# Interface mutations in a minibinder against an HTH dtxR-type domain-containing protein

The target is a bacterial HTH dtxR-type domain-containing protein.

Target sequence: MKQLHASGEDYLEAILVLKRKKGMVRSVDVARHLEVSKPSVCHAVATLKEGGFLTMDEDSFLHLTDLGREVAEKTYEKHCFFTRLLVDAGVEPKAAEQDACRMEHAISDDSFQKIKSGLQDK

Starting binder sequence: GQPSAMSDESIRFFVRIIEQAQNPKKLEWLIGIVEDVLNGEEPKPSPAQRRWYKKHAKLFKKLPPKILRLLLRILRRMRRQ

Here is the predicted structure of the unmutated complex.
């Protein structure tokens, strides 16, 4: 595991999702998406830039580096997997999203791959 | 139902159980433990399981019933692998 905080993974995932939806992403888009303050996003973006996970261009658009995209894609895959698993088990969708978010940060990549391969066949 | 705000400890424990279950022998007795807790029965670990179960019994009992049923479903699917 890189030394990225759980909230950092949430920001990278949000940027990935928003870029897929809109193509161009700024801090305000992230703040709206995550329902957090603009100052909080600005601090997170600065930290993630320093860590090499994203860049900001001259027009203030956010871009994932290769490292940032790798983290975002893995986090998003875990999120979707656990959300679906919990909803299928009867957890309310909002609670499922919250619990999935915690699970995606708690599980190692190796363990996730083993769980996924064990459940891919019906 | 009410949103389940599982503690970080409970979430980590859930994940740890799935990791432990990669060992086929542990998978079988983990299924038994979860079944007992869901049925309101006190698990009765074998001598080989006893120390581990005593260490983690509180965490099994903290998991909400919906989460225990999910865990059981996962473990049973892993057994079929």
């Amino acid at each position: 595991m890189k030394q990225l905080h759980a909230s950092g993974e949430d920001y990278l995932e949000a940027i990935l999702v928003l870029k897929r939806k809109k193509g161009m992403v700024r801090s305000v888009d992230v703040a709206r998406h995550l329902e957090v303050s603009k100052p909080s996003v600005c601090h997170a973006v600065a930290t993630l830039k320093e860590g090499g996970f994203l860049t900001m261009d001259e027009d203030s658009f956010l871009h994932l580096t290769d490292l940032g995209r790798e983290v975002a894609e893995k986090t998003y895959e875990k999120h979707c997997f656990f959300t679906r698993l919990l909803v299928d088990a009867g957890v309310e969708p909002k609670a499922a999203e919250q619990d999935a978010c915690r699970m995606e940060h708690a599980i190692s990549d190796d363990s996730f791959q083993k769980i996924k391969s064990g459940l891919q066949d019906k | 139902g009410q949103p389940s705000a599982m503690s970080d400890e409970s979430i980590r424990f859930f994940v740890r159980i799935i990791e432990q279950a990669q060992n086929p022998k542990k998978l079988e007795w983990l299924i038994g433990i979860v079944e007992d807790v869901l049925n309101g029965e006190e698990p009765k670990p074998s001598p080989a399981q006893r120390r581990w179960y005593k260490k983690h019994a509180k965490l099994f009992k903290k998991l909400p019933p919906k989460i225990l049923r999910l865990l059981l479903r996962i473990l049973r699917r892993m057994r079929r692998q």

All structures and binding effects described here are inferred by computation, not observed in experiments.

## The binder's N-terminal loop and contact helices

The first mutant changes binder proline 3 to alanine, serine 4 to aspartate, glutamate 19 to methionine and lysine 66 to isoleucine. In the starting design, which is the initial baseline, Pro3 and Ser4 graze the target near Ala95, Glu19 rests against target Ser111, and Lys66 hydrogen bonds to the backbone of target Gly90. The mutant is predicted to bind worse and is dropped. It has no reliable bound structure, but isoleucine cannot make the lysine's hydrogen bond, which may contribute.

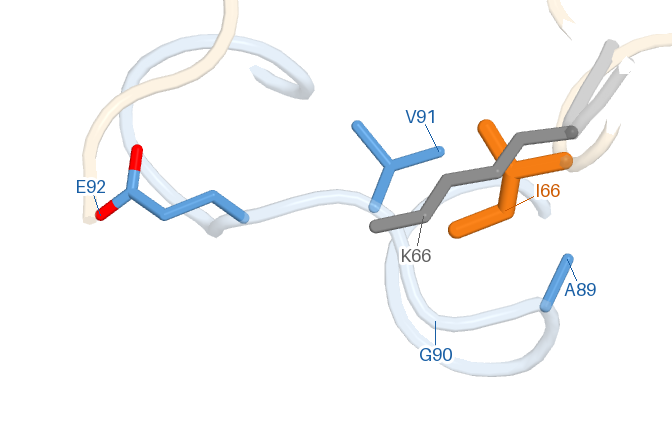
Binder lysine 66 to isoleucine beside target Ala89, Gly90 and Val91, with the old side chain gray, the new one orange and the target residues blue. Each close-up shows one of several predicted models, with close polar atoms joined by dashes; the description keeps to bonds found in a majority of the models.

Next, binder valine 15 goes to phenylalanine and arginine 77 to tryptophan. The original residues lie against target Ile107 and Leu119, respectively. This pair is expected to reduce affinity, so the baseline stands. The new contacts are uncertain, though one or both sites may lack room for an aromatic ring.

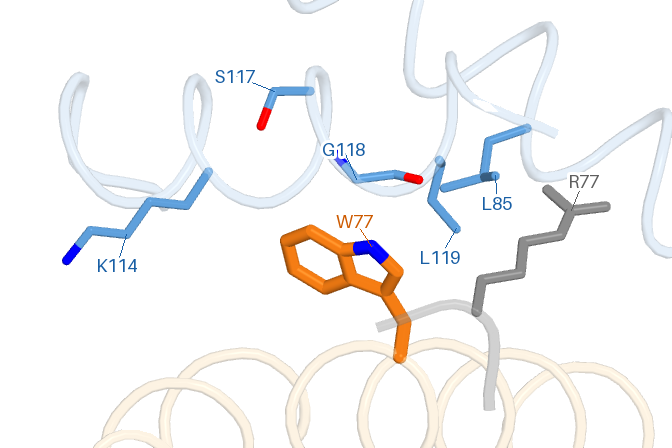
Binder arginine 77 to tryptophan, with target Leu85, Gly118 and Leu119.

In the binder's N-terminal loop, a mutant combines glutamine 2 to tyrosine with methionine 6 to glutamate. Gln2 has no lasting partner, while the backbone of Met6 hydrogen bonds to target Arg102. The mutant comes out far behind in the prediction and is discarded. It cannot be placed with confidence; repulsion between the new glutamate and nearby target Asp99 is one possible cause.

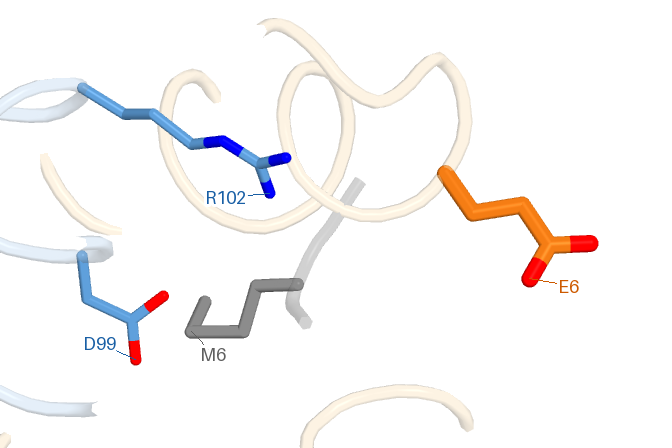
Binder methionine 6 to glutamate, overlaid on the baseline pose beside target Asp99 and Arg102.

Four binder mutations follow together: glycine 1 to histidine, isoleucine 11 to glutamine, lysine 66 to asparagine and arginine 73 to lysine. Ile11 sits against target Arg102 and Met103, Lys66 bonds to target Gly90, and the other two make no consistent contact. By the model, this mutant is much less likely to bind, and it is not kept. No dependable pose emerges. A polar amide at 11 plausibly suits the target's methionine poorly, and asparagine at 66 may be too short to reach the target backbone.

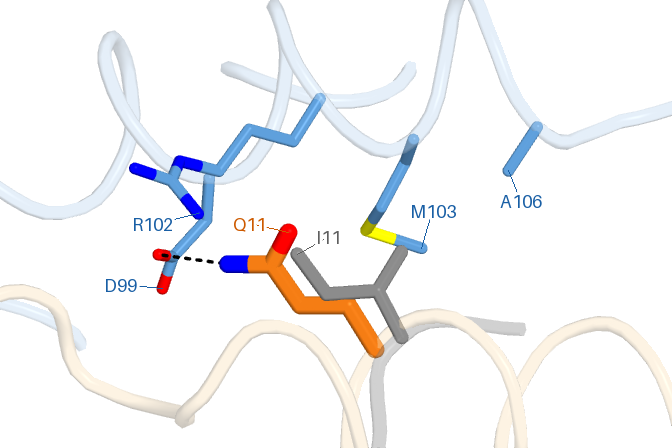
Binder isoleucine 11 to glutamine, with target Asp99, Arg102, Met103 and Ala106.

## The surface around target Ser111

The next mutant takes binder glutamate 19 to asparagine, in helix 1, and arginine 77 to leucine, in helix 4. The old side chains lean on target Ser111 and Leu119, respectively. It is predicted to bind far better and becomes the baseline.

Asn19 hydrogen bonds to the backbone of target Ala106 and Ser108 and to the side chains of Ser108 and Ser111, while Leu77 covers target Gly118 and Leu119. Binder Ser4 gains hydrogen bonds to target Asp99 and Arg102, although binder Ile11, Ile18 and Ile74 each give up some packing. A short amide that both donates and accepts hydrogen bonds seems well matched to the serine-rich site, as leucine does to the nonpolar one. Their separate contributions are unknown.

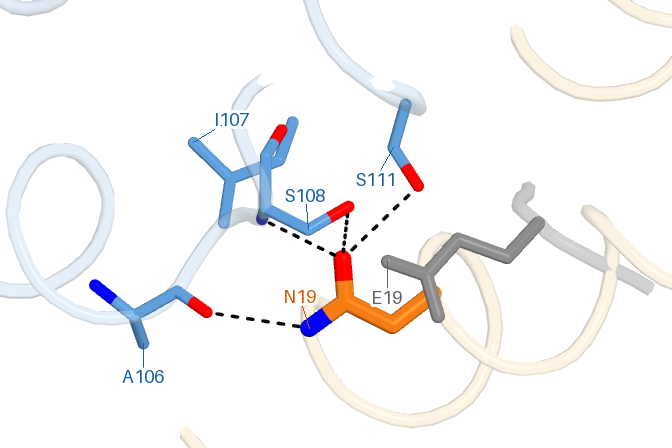
Binder glutamate 19 to asparagine, with target Ala106, Ile107, Ser108 and Ser111.

On this background, binder alanine 5 changes to lysine and glutamine 22 to tyrosine. Ala5 touches target Val91 and bonds through its backbone to target Asp99; Gln22 hydrogen bonds to target Ser111 and the Asp110 backbone and also lies against Lys114. A large reduction in affinity is expected, and neither mutation is retained. The pose is unresolved, but the bulkier side chains may crowd either site.

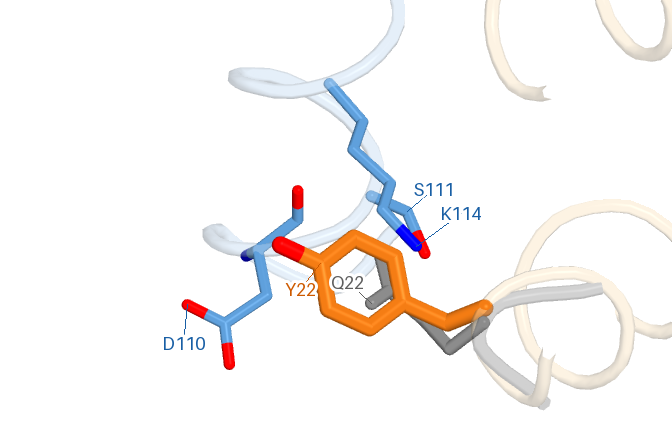
Binder glutamine 22 to tyrosine, overlaid on the baseline pose beside target Asp110, Ser111 and Lys114.

Another mutant pairs binder aspartate 8 to glutamine with glutamine 22 to alanine. Asp8 forms a salt bridge with target Arg102, and Gln22 bonds to target Asp110 and Ser111. Predicted binding is essentially unchanged, so the baseline stays. Gln8 still rests on target Arg102, and the backbones of binder Ala22 and Ile18 bond to target Lys114 and Ser111, respectively. These contacts may offset the lost side-chain interactions.

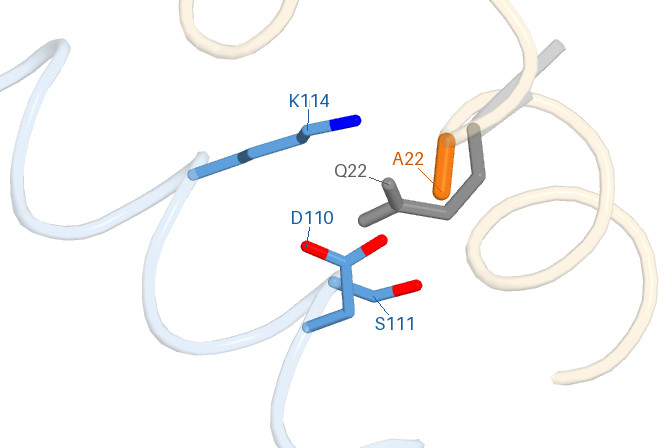
Binder glutamine 22 to alanine, with target Asp110, Ser111 and Lys114.

Across both binder helices, phenylalanine 14 then goes to tyrosine, isoleucine 18 to glutamate, leucine 70 to glutamate and leucine 77 to threonine. In that order, the old residues contact target Met103; Ile107; Leu85, Leu86 and Ala89; and Gly118 and Leu119. The prediction puts this mutant far behind, and it is set aside. It has no trustworthy pose. Charged carboxylates facing nonpolar surfaces are a likely cost, since they must shed water without gaining a partner.

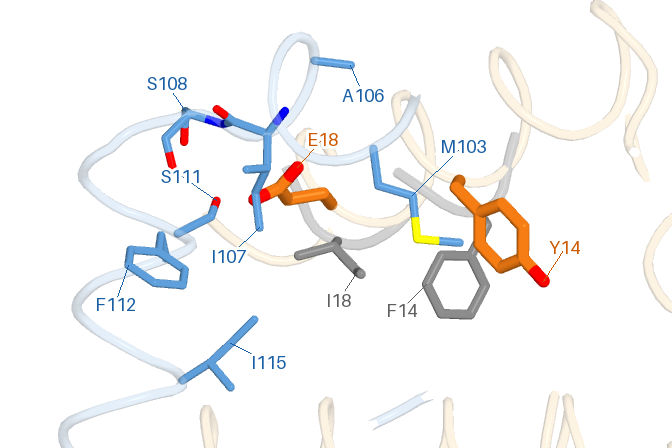
Binder phenylalanine 14 to tyrosine and isoleucine 18 to glutamate, overlaid on the baseline pose near target Met103, Ile107 and Ile115.

## The faces of binder helices 1 and 4

Binder glutamine 2 to lysine is next combined with valine 15 to threonine. Gln2 has no stable contact, whereas Val15 sits among target Met103, Ala106 and Ile107. The pair is expected to enhance affinity, and both mutations enter the baseline. Thr15 keeps the same neighbors, Lys2 only brushes target Gln98, and binder Ile11 regains contact with target Met103. Threonine's valine-like shape probably preserves the fit, but the contacts do not clearly explain the gain.

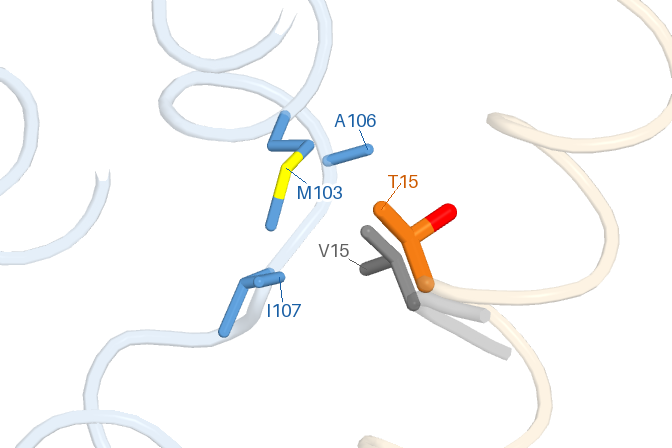
Binder valine 15 to threonine, with target Met103, Ala106 and Ile107.

The following mutant changes binder serine 4 to glycine, threonine 15 back to valine, glutamine 20 to glutamate and lysine 66 to histidine. Ser4 hydrogen bonds to target Asp99 and Arg102, and Lys66 to target Gly90; Thr15 occupies the patch at target Ile107, and Gln20 has no regular partner. The mutant is predicted to bind worse and is not adopted. Val15 packs as threonine did and Glu20 stays free, but Gly4 and His66 only skim the target, and binder Pro3 loses its packing. The missing hydrogen bonds may account for part of the decline.

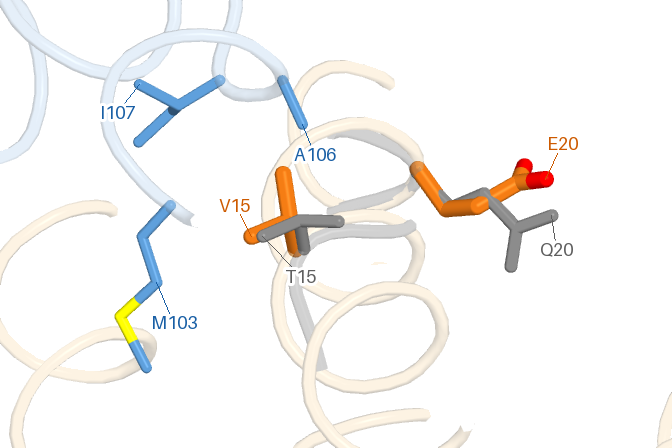
Binder threonine 15 to valine and glutamine 20 to glutamate, with target Met103, Ala106 and Ile107.

Within binder helix 4, lysine 66 goes to alanine and leucine 77 to lysine. Lys66 bonds to the target Gly90 backbone, and Leu77 lies over target Gly118 and Leu119. Binding is much less likely by the model, leaving the baseline in place. Although no pose is well supported, losing a hydrogen bond while putting a charge on a nonpolar patch could loosen the helix at two separate points.

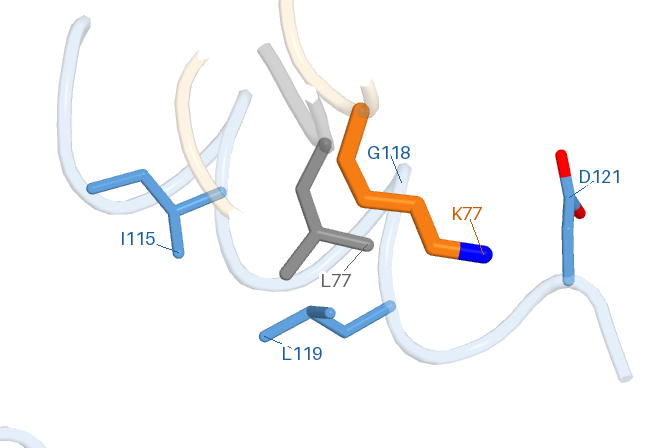
Binder leucine 77 to lysine, with target Ile115, Gly118, Leu119 and Asp121.

Binder glutamine 22 to tryptophan is then tested with isoleucine 74 to tyrosine. Gln22 bonds to target Asp110 and Ser111, and Ile74 contacts target Leu85 and Ile115. This mutant is predicted to bind far worse and is dropped. Its placement is uncertain. As with the earlier tyrosine at 22, the rings may be too large for the available space.

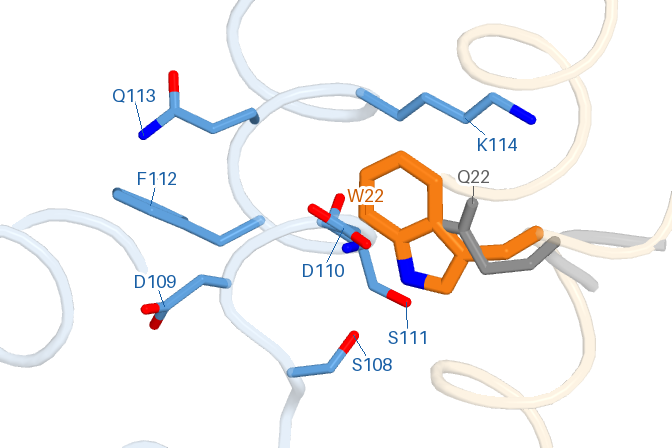
Binder glutamine 22 to tryptophan, overlaid on the baseline pose beside target Ser108 through Lys114.

A further mutant takes binder lysine 2 to proline, serine 4 to glutamate, glutamine 22 to valine and leucine 70 to alanine. Lys2 grazes target Gln98, Ser4 bonds to target Asp99 and Arg102, Gln22 bonds to target Asp110 and Ser111, and Leu70 covers target Leu85, Leu86 and Ala89. It comes out ahead in the prediction, and all four mutations are carried forward.

The loop's contacts shift: Pro2 takes over from binder Pro3 against target Lys94 and Ala95, and Glu4 bonds to the target Glu92 backbone. Val22 fits against target Asp110, Ser111 and Lys114, while Ala70 retains only target Leu85. Binder Met6, Lys66 and Ile74 gain packing with target Met103, Val91 and Phe81, respectively. Smaller side chains at 22 and 70 may let the helices settle more snugly, though no single mutation can be credited.

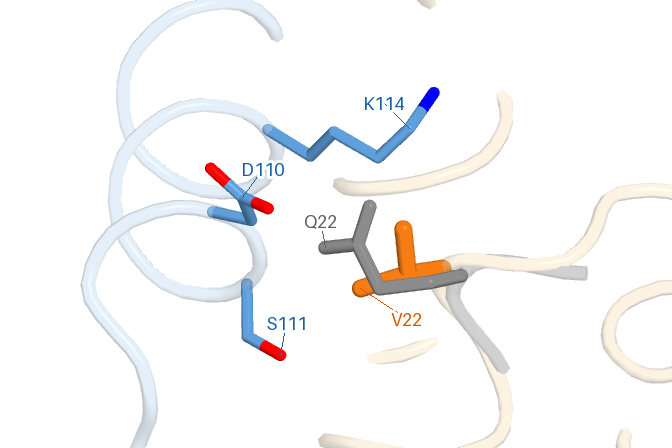
Binder glutamine 22 to valine, with target Asp110, Ser111 and Lys114.

## The nonpolar surface from target Met103 to Leu119

Binder methionine 6 next changes to phenylalanine and isoleucine 11 to valine. Both old residues contact target Asp99, Arg102 and Met103, with Met6 bonding to the first two through its backbone. The mutations are expected to reduce affinity and are not kept. Neither new side chain reaches target Met103, and the backbone bond to target Asp99 disappears. A rigid ring and a shorter branch seem to cover this surface less well.

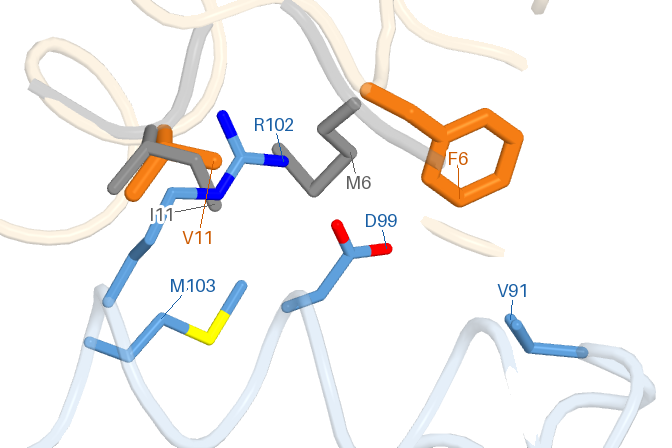
Binder methionine 6 to phenylalanine and isoleucine 11 to valine, with target Val91, Asp99, Arg102 and Met103.

Another combination changes binder proline 2 to tyrosine, phenylalanine 14 to leucine, methionine 78 to glutamine and glutamine 81 to lysine. Pro2 rests on target Lys94 and Ala95, Phe14 on target Met103, and Met78 on target Ser111, Lys114 and Ile115; Gln81 just reaches target Ser117 and Gly118. The mutant falls far behind in the prediction, so the baseline holds. Without a credible pose the cause is unclear, although reduced nonpolar packing at 14 and 78 is plausible.

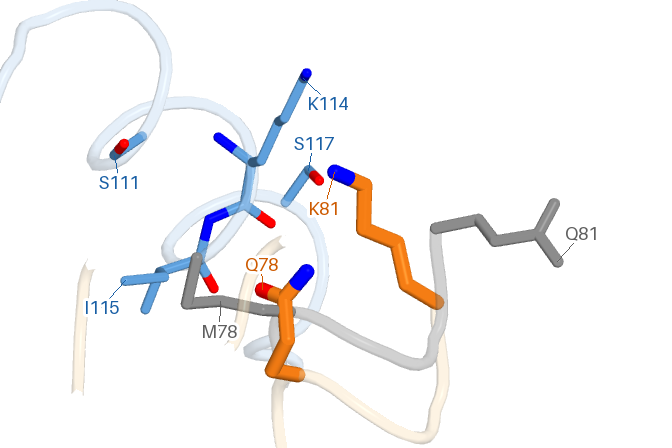
Binder methionine 78 to glutamine and glutamine 81 to lysine, with target Ser111, Lys114, Ile115 and Ser117.

Binder phenylalanine 14 to serine is paired with isoleucine 74 to leucine. Phe14 contacts target Met103, and Ile74 nestles among target Phe81, Phe82, Leu85 and Ile115. By the model, the mutant is less likely to bind, and it is discarded. Leu74 keeps the same partners, but Ser14 makes no persistent contact and binder Met6 also leaves target Met103. Uncovering that methionine is the likelier explanation.

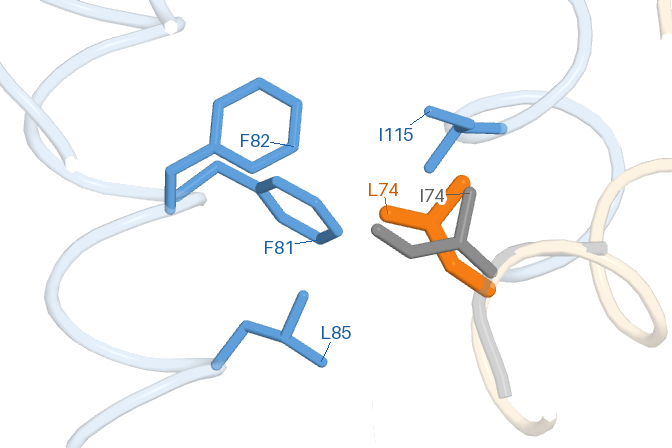
Binder isoleucine 74 to leucine, with target Phe81, Phe82, Leu85 and Ile115.

The next pair is binder isoleucine 18 to methionine and leucine 77 to phenylalanine. Ile18 touches target Ile107 and bonds through its backbone to target Ser111, while Leu77 meets target Phe81, Gly118 and Leu119. Predicted binding is far worse, and the baseline is retained. The bound arrangement is undetermined. Both replacements are nonpolar, which suggests that shape matters at one or both sites.

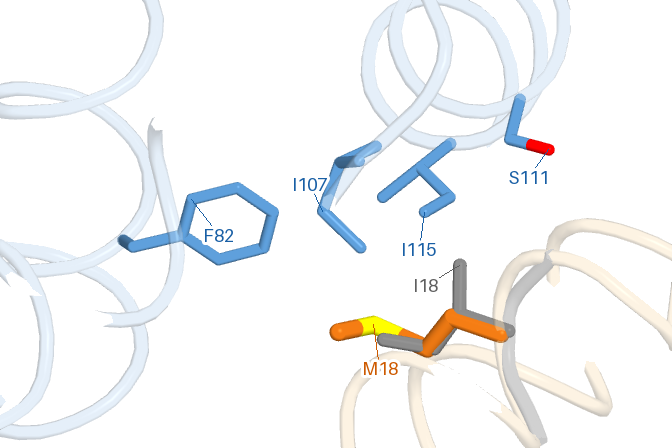
Binder isoleucine 18 to methionine, with target Phe82, Ile107, Ser111 and Ile115.

Binder alanine 5 to valine, methionine 6 to isoleucine, phenylalanine 14 to tyrosine and arginine 80 to glutamate are made together. Ala5 lightly contacts the target around Ala95, Met6 lies on target Asp99 and Met103, and Phe14 shares that methionine. Arg80 bonds to the target Gly118 backbone and rests against target Asp121. The set is expected to reduce affinity greatly and is not adopted.

Val5 settles on target Ala95 and Tyr14 keeps target Met103, which Ile6 loses despite retaining its backbone bonds. Glu80 lacks the arginine's hydrogen bond and scarcely meets the target. These losses, with possible repulsion from target Asp121, could explain the result.

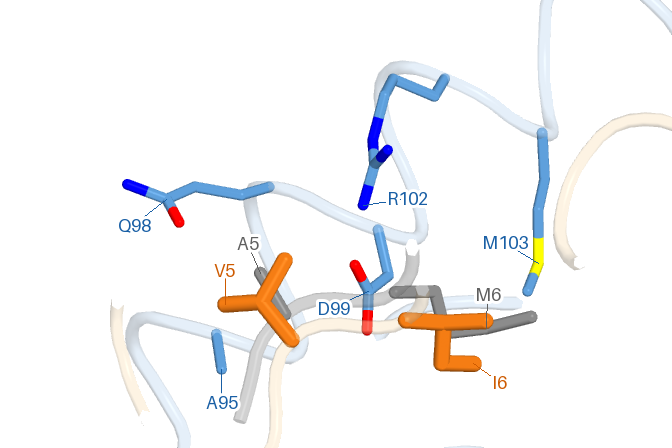
Binder methionine 6 to isoleucine and alanine 5 to valine, with target Ala95, Asp99, Arg102 and Met103.

## The whole interface

The best design overall is the last baseline, which is predicted to bind far better than the start. It carries glutamine 2 to proline, serine 4 to glutamate, valine 15 to threonine, glutamate 19 to asparagine, glutamine 22 to valine, leucine 70 to alanine and arginine 77 to leucine.

Final binder sequence: GPPEAMSDESIRFFTRIINQAVNPKKLEWLIGIVEDVLNGEEPKPSPAQRRWYKKHAKLFKKLPPKILRALLRILRLMRRQ

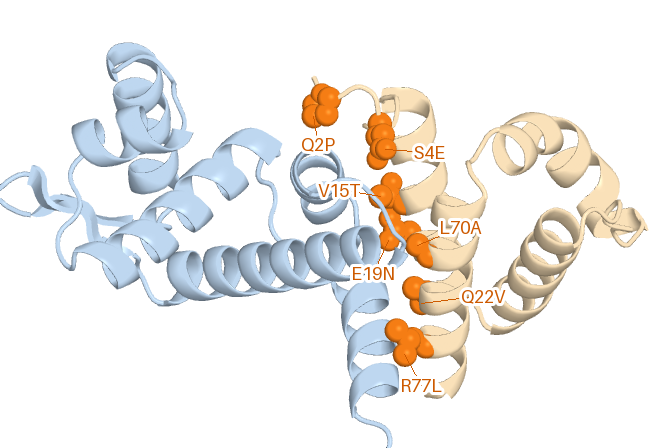
The whole final complex, with the target pale blue, the binder pale orange and the side chains that differ from the start as orange spheres.

Because every mutant combines mutations, preferences at individual positions remain inferences. The predictions favor a closely fitted, largely nonpolar center: binder Met6, Ile11 and Phe14 around target Met103, compact Thr15 and Ile18 on target Ile107, and Ile74, Leu77 and Met78 across target Phe81, Phe82, Leu85, Ile115 and Leu119. Small side chains suffice at binder positions 22 and 70, and proline at 2 can rest on target Lys94 and Ala95.

Around that center, the predictions favor specific polar partners: a short amide at binder 19 for target Ser108 and Ser111, and long basic side chains at binder 66 and 80 for the target backbone at Gly90 and Gly118. The salt bridge from binder Asp8 to target Arg102 appears replaceable. They disfavor aromatic rings at binder 15, 22 and 77, charges facing the nonpolar center, acidic residues at binder 6 and 80 beside target aspartates, and substitutions that uncover target Met103.